# Fitting a helical minibinder to a LOG family protein

A phenylalanine lies among the helices of this target, a LOG family protein from Chloroflexota, in a nonpolar patch bordered by loops and polar side chains. A minibinder of 72 residues and three helices is modelled against that surface.

Target sequence: MTRPLVIVFGGSRVYPGDDAYEEAYRLGALLARAGFTVGSGGYQGVMEAVSRGAREAGGHVVGYTCDIFEDVEPNPWLSEERRTRTLTERIERMAQEGDAFIALHGGIGTLAELTVVWNLLLLDHLGSKPFLLVGDEWLPLLETFREHTQMGSSAFQLVTPVATPEEAVAYLQARDLRPEEADA

Starting binder: MDDEEARRRAAVVALIEEFEAAGDDDAESLTELVKRILPVAGSDDGFEFLFEAFKIAMRQRARERRRRRHLN

Predicted starting complex, target first:
Amino acid sequence: MTRPLVIVFGGSRVYPGDDAYEEAYRLGALLARAGFTVGSGGYQGVMEAVSRGAREAGGHVVGYTCDIFEDVEPNPWLSEERRTRTLTERIERMAQEGDAFIALHGGIGTLAELTVVWNLLLLDHLGSKPFLLVGDEWLPLLETFREHTQMGSSAFQLVTPVATPEEAVAYLQARDLRPEEADA
Amino acid sequence: MDDEEARRRAAVVALIEEFEAAGDDDAESLTELVKRILPVAGSDDGFEFLFEAFKIAMRQRARERRRRRHLN
């Protein structure tokens, strides 16, 4: 009945005309056309681009804003704002309410979100929700975690590198993100 | 939080601040940051420690942004 919610993480210093902006815009449009609700942190950069792409494609867009970002306006493309009081609440709500996660090009904030979601998947607090990393640029980061942590090989099966937004959406379309809701 | 954990968090916060001041936010730069953070964070619950340190750094950045708005 309800559309699956896909949470997109990405950098805030990404502007129209940048390749990263166009990638995020395209991802948002593809997700909306595939029947997904699109969620993000609700502010600028990738969050804006993916929101815009989804809205212009007719999709529903959710932003998880936070009270600590006083005087920062949410982007104008949100269909729905889910306000949070703390950074911890913001990340945890996105993790709990999201059915799948996608990380695009981003900075330290994206890395923080990636580490939280990955950890929650490791602890089996999120079940088998997909987490996709778009772009080859994430591969060296994954190798760094492999080299400098005691994470077993099963941990690296919880995140899925893909090359493009199209591959990410195809991956999600091939899965039943809400299997307990499926009827005969 | 004990004194050793507090020192590790402060070291991680300092690395994050140095990274943000440099202005580079590509994946290579992030990978180098993580290579510097993980040995300092320790081997146990590295994700948990790293997440707590990121929260501290992000709060400090939000406070700094508000402070700059009061300077002309």

Every structure and outcome here is a computer prediction, and none has been measured in the laboratory. Each variant is built on the best design so far and compared with it, and its mutations are kept only if it ranks better. Residues belong to the binder unless marked as the target's.

## The end of helix 3 and the flanks of the site

N72, the last residue, has no lasting contact with the target. What does N72S do?

Result: The variant ranks about the same. Serine finds no steady partner either, though R61 now lies near the like charge of target R13.

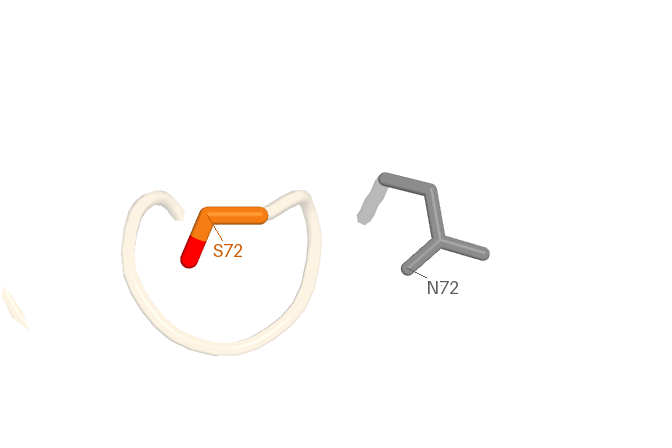
N72S, with the old side chain in gray overlaid on the new pose in orange; target residues, blue in close-ups, are too distant to appear. These views use one predicted model apiece and draw its polar contacts as dashes; a bond that most other predictions lack is treated as absent in the text.

M58 rests against target L87, while R69 grazes target D71 and V72. How does M58L+R69P fare?

Result: The ranking hardly moves. L58 meets target G109, P69 has no steady partner, D44 hydrogen-bonds to target Q150, and R61 again approaches target R13. Proline disrupts helices, but may cost little so near the chain's end.

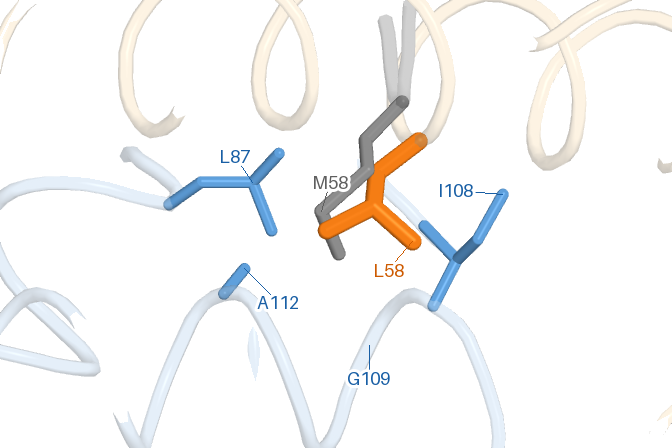
M58L beside target L87, I108, G109 and A112.

K55 hydrogen-bonds to target T88, and R65 has no regular contact. What follows from K55R+R65G?

Result: It ranks level with the start. R55 only brushes target T88, M58 reaches target G109, and R61 nears target R13. The lysine's hydrogen bond appears dispensable.

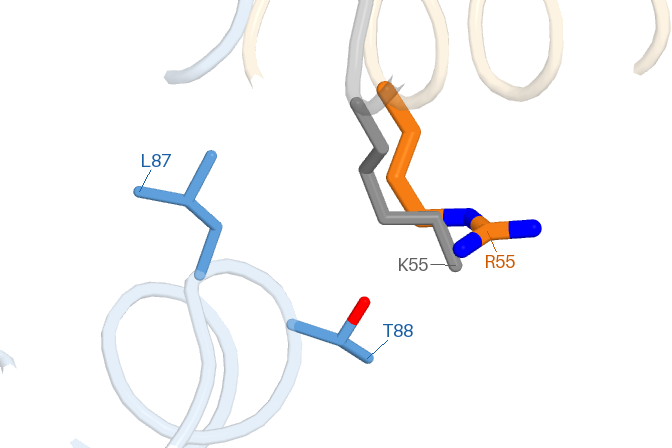
K55R with target L87 and T88.

D26 skims target H105, and L38 in helix 2 nestles against target F145, H148 and T149. What about D26E+L38F?

Result: Again there is no real change. E26 makes no steady contact, while F38 keeps leucine's partners and adds target T144. This patch seems to have room for a larger nonpolar group.

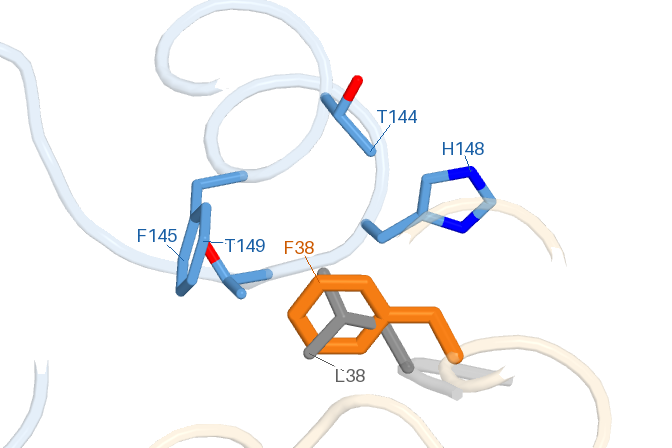
L38F among target T144, F145, H148 and T149.

R59 lightly touches target L87, and N72 is free of the target. Where does R59E+N72S land?

Result: This variant ranks better, and both mutations carry forward. Neither new residue has a steady partner, so contacts do not explain the gain. Since N72S alone changed little, R59E is the likelier cause, perhaps by easing repulsion within the arginine-rich helix 3.

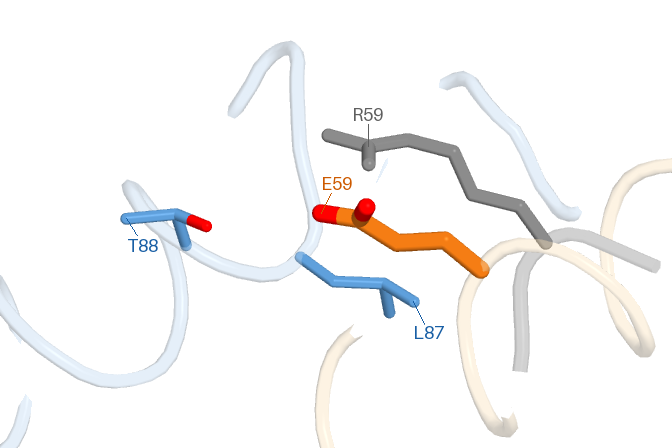
R59E near target L87 and T88.

K35 lies against target T144, while R69 now forms a salt bridge with target E70 and touches target D71. What comes of K35L+R69Y?

Result: The pair ranks far worse, and the binder cannot be placed reliably. Removing two positive charges may weaken the predicted attraction to an acidic target, but the mutations' separate effects are unknown.

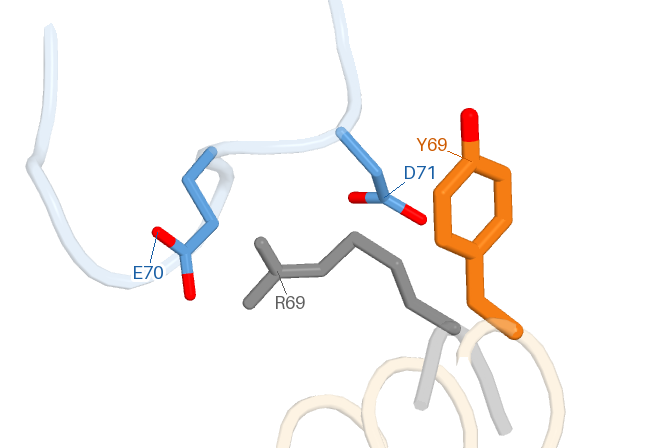
R69Y with target E70 and D71.

## The central faces of helices 2 and 3

L50 has no steady target contact, and R69 pairs with target E70. How does L50W+R69H compare?

Result: It comes out about even. W50 lies against target I108, L111, A112 and T115 and hydrogen-bonds to that threonine, while H69 loses the arginine's contacts. Either the salt bridge matters little or the tryptophan makes up for it.

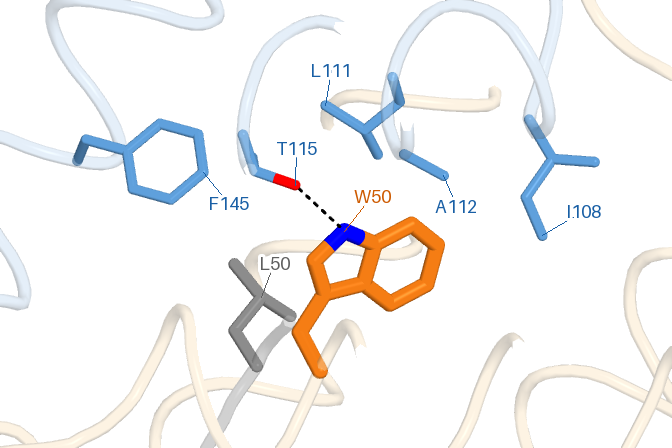
L50W with target I108, L111, A112, T115 and F145.

F51 leans on target V116. What happens with F51M alone?

Result: The design ranks worse, with too uncertain a placement to read new contacts. With the present neighbours, a rigid ring may fill this space more effectively than flexible methionine.

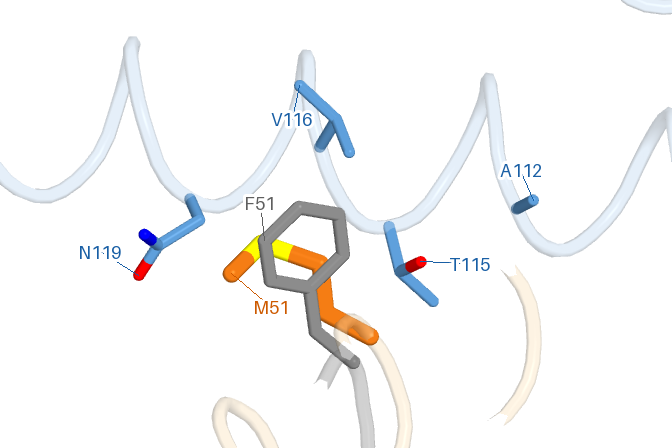
F51M beside target A112, T115, V116 and N119.

G23, in a loop, grazes target R13, and V34 sits among target L111, L141, T144 and F145. What is the effect of G23M+V34P?

Result: A far worse ranking follows, and no dependable complex emerges. Proline lacks the backbone hydrogen that a helix needs and probably distorts the middle of helix 2, though losing the loop's glycine could also contribute.

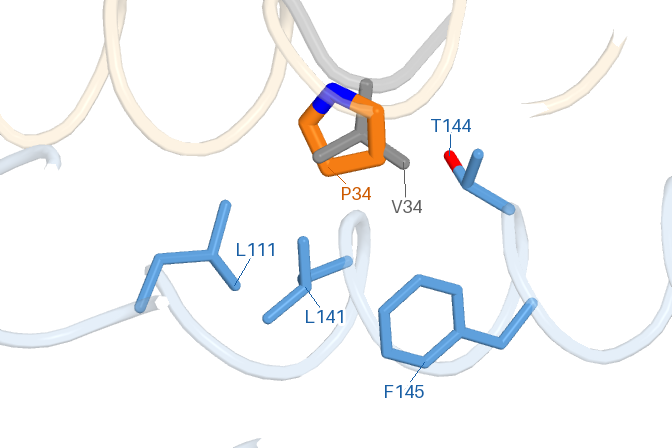
V34P facing target L111, L141, T144 and F145.

A27 touches target E137, while F47 lies among target T115, W118, N119, F145 and M151. How does A27L+F47N do?

Result: It ranks worse, and the binder's position becomes uncertain. Small, polar asparagine is a plausible culprit in a largely nonpolar pocket, but A27L may share the blame.

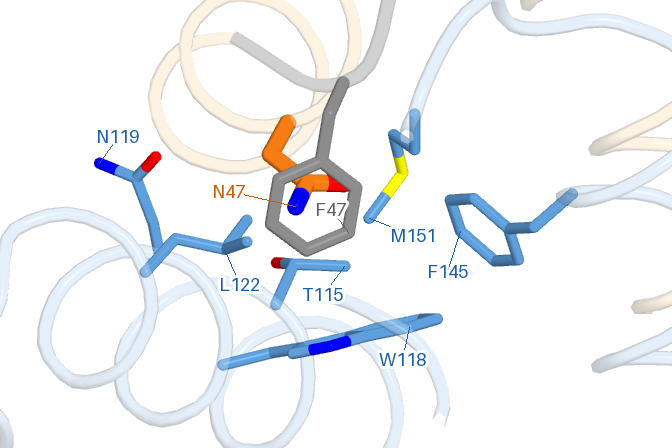
F47N with target T115, W118, N119, L122, F145 and M151.

L50 still lacks a regular partner on the target. What does L50F bring?

Result: The ranking is essentially unchanged. F50 just reaches target T115, and R69 slips off target D71. Extra bulk here seems to be tolerated without being rewarded.

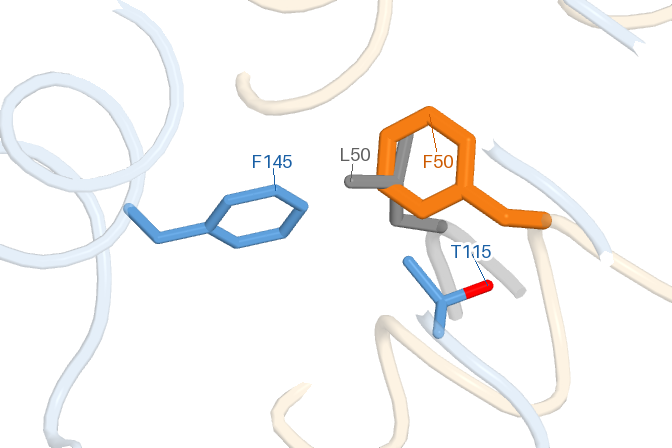
L50F near target T115 and F145.

F54 presses on target I108 and A112. Where does F54L rank?

Result: It ranks far better and becomes the best design so far. L54 keeps both partners and adds target L111. Further along, M58 meets target I108, A62 meets target F69, and R66 hydrogen-bonds to the backbone of target I68. The smaller, branched side chain probably lets helix 3 settle closer while keeping this spot nonpolar.

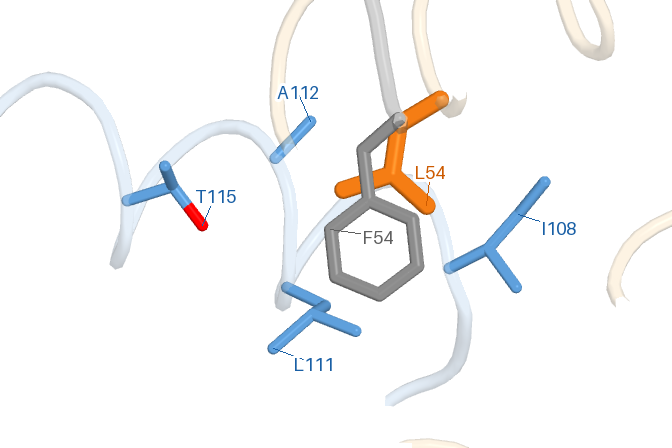
F54L among target I108, L111, A112 and T115.

L38 now contacts target T144, F145, H148 and T149. What does L38Q do there?

Result: The variant ranks far worse and has no trustworthy pose. Glutamine is near leucine in size, but its amide is costly to bury without hydrogen bonds. Given that the variant with phenylalanine held level, this position appears to need a nonpolar side chain.

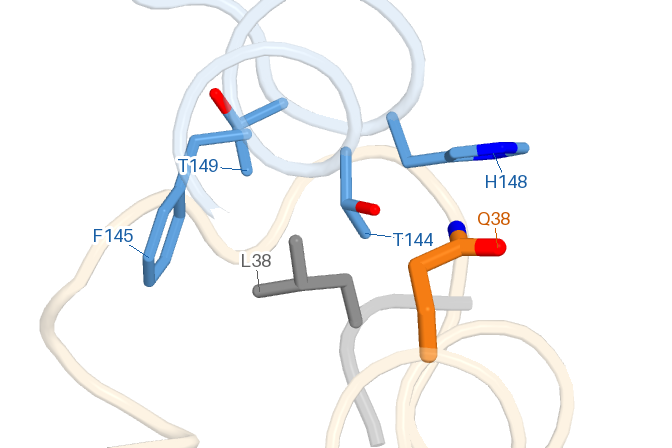
L38Q with target T144, F145, H148 and T149.

## The loops and the adjoining helix surfaces

S43 hydrogen-bonds to target Q150, and D44 has no steady partner. F51 now touches target T88, I91, A112 and V116, and M58 touches target L87, I108 and G109. How does S43P+D44E+F51M+M58L fare?

Result: Together they rank better, and all four are kept. P43 makes a backbone-to-backbone hydrogen bond with target Q150, which E44 brushes. M51 lies on target T115, V116 and N119, while L58 makes only light contacts. Elsewhere, D25 hydrogen-bonds to the backbone of target I108 as I16 and E20 ease away from that residue, and K55 meets target V116.

F51M ranked worse alone, so either its companions offset it or the leucine now at position 54 changes what fits. No single mutation can take the credit.

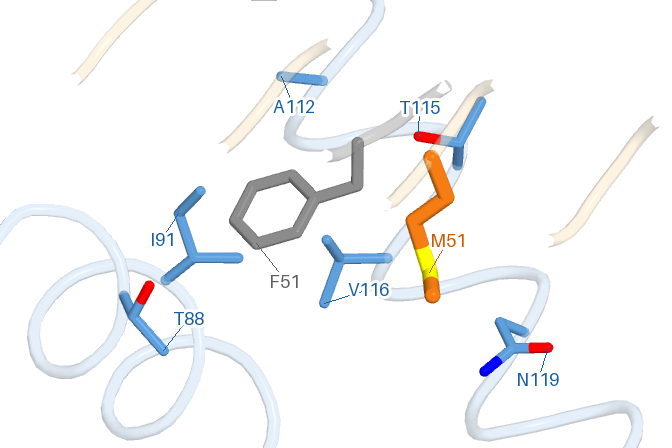
F51M with target T88, I91, A112, T115, V116 and N119.

E20 skims target I108, and A27, at the start of helix 2, touches target E137. What happens with E20V+A27P?

Result: The pair ranks better and carries forward. V20 still only skims target I108, whereas P27 contacts both E137 and W138 of the target; V34 loses target T144. Proline often suits a helix's first turn, where it can stiffen the backbone without breaking helical hydrogen bonds. That may be the benefit, although E20V could also contribute.

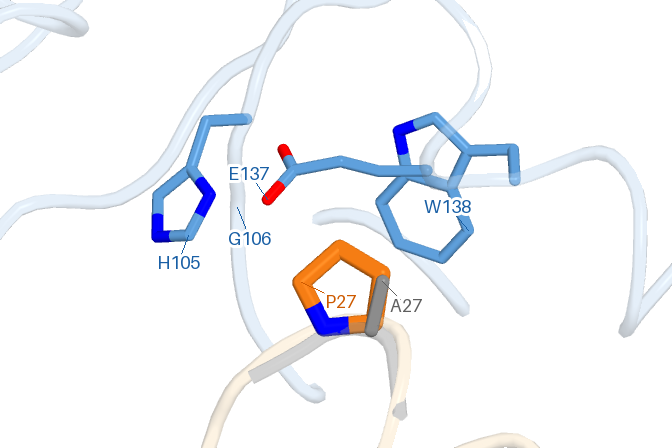
A27P beside target H105, G106, E137 and W138.

H70 makes glancing contact with target E70. What does H70I change?

Result: The variant ranks about the same. I70 has no lasting partner, suggesting that this position adds little to the interface.

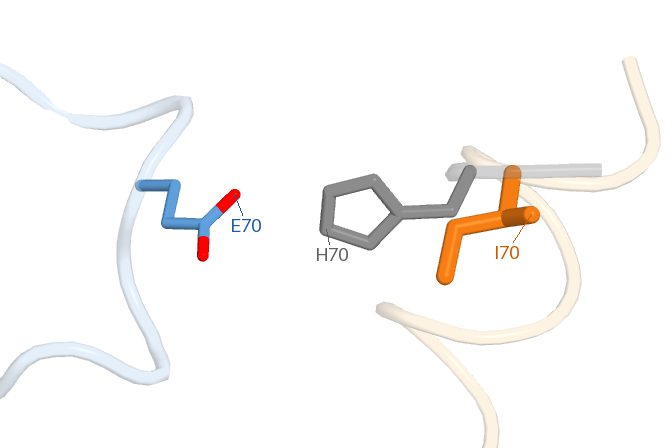
H70I with target E70.

P27 rests on target E137 and W138, and L30 on target G107, I108, L111 and W138. M51 contacts target T115, V116 and N119, while L58 grazes target L87, I108, G109 and A112. What comes of P27A+L30R+M51A+L58M?

Result: This combination ranks worse. R30 gains a salt bridge with target E137 and a hydrogen bond to the backbone of target G106, but of leucine's partners it keeps only target G107. A27 merely brushes target E137, A51 retains target T115 and V116, and M58 meets target I108. The new polar bonds probably fail to repay the lost nonpolar packing, though no one mutation is isolated.

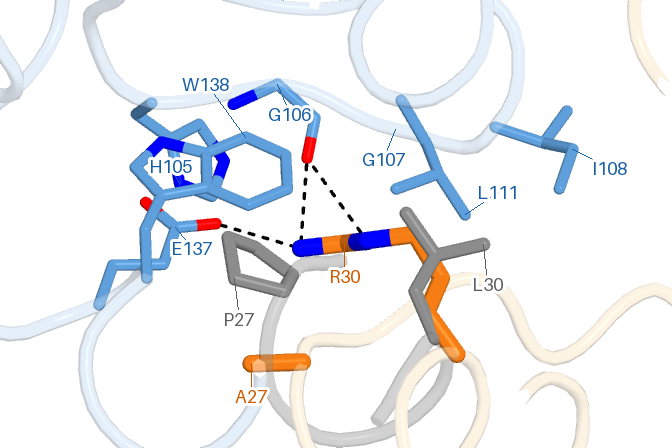
L30R and P27A with target G106, G107, I108, L111, E137 and W138.

V34 sits against target L141 and F145, and L54 against target I108, L111 and A112. How does V34I+L54Q rank?

Result: It ranks far worse. I34 adds target L111, but Q54 leaves target I108 and L111 to lie against target L87, G109 and A112. Contacts at F47, M51 and A62 also thin out. A polar amide in this nonpolar spot probably unseats helix 3, although the bulkier isoleucine may play a part.

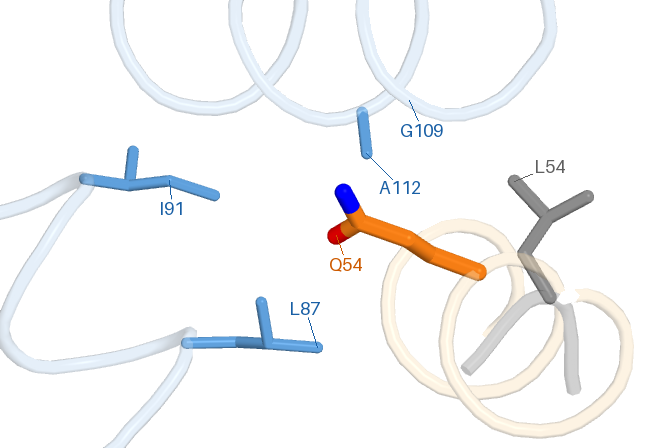
L54Q, with the old binder overlaid on the new pose, beside target L87, I91, G109 and A112.

## The interface as a whole

The best design overall carries E20V+A27P+S43P+D44E+F51M+F54L+M58L+R59E+N72S. It ranks far better than the start, and its interface is predicted with confidence.

Final binder: MDDEEARRRAAVVALIEEFVAAGDDDPESLTELVKRILPVAGPEDGFEFLMEALKIALEQRARERRRRRHLS

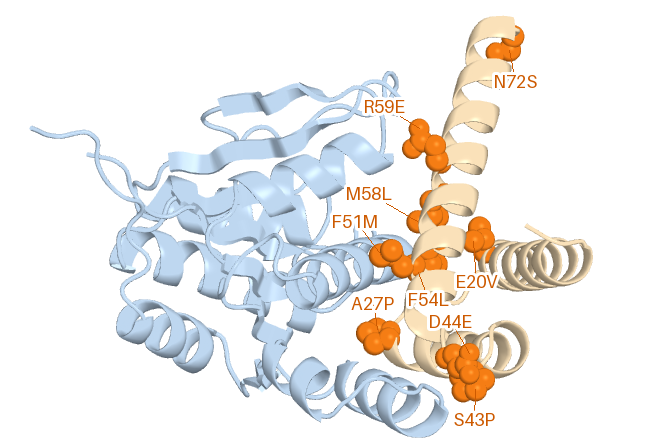
The final complex, with the target in pale blue, the binder in pale orange and side chains that differ from the start as orange spheres.

The predictions favor a nonpolar face shared between helices 2 and 3. On helix 2, L30 covers target I108, L111 and W138, while V34 and L38 gather around target F145. On helix 3, aromatic F47 occupies the pocket by target W118, F145 and M151. Position 54 gives the clearest lesson in size: leucine is strongly preferred to phenylalanine against target I108, L111 and A112. At position 51, the value of methionine appears to depend on the accompanying mutations.

Around this core, the favored designs have prolines at 27 and 43, glutamate at 59, and hydrogen bonds to the target's backbone at I108 and Q150, though each feature arrived alongside other changes. R66 and R69 form modelled salt bridges with target E70 and D71, yet most variants that alter the tail leave the ranking unchanged, as do those that enlarge position 50.

The predictions argue against a polar side chain at 38 and, on the less direct evidence of combined mutations, at 30, 47 and 54. They also caution against proline in the middle of helix 2 and against replacing K35 and R69 together with uncharged, bulky residues. Above all, they favor nonpolar side chains sized to fit the target's central patch.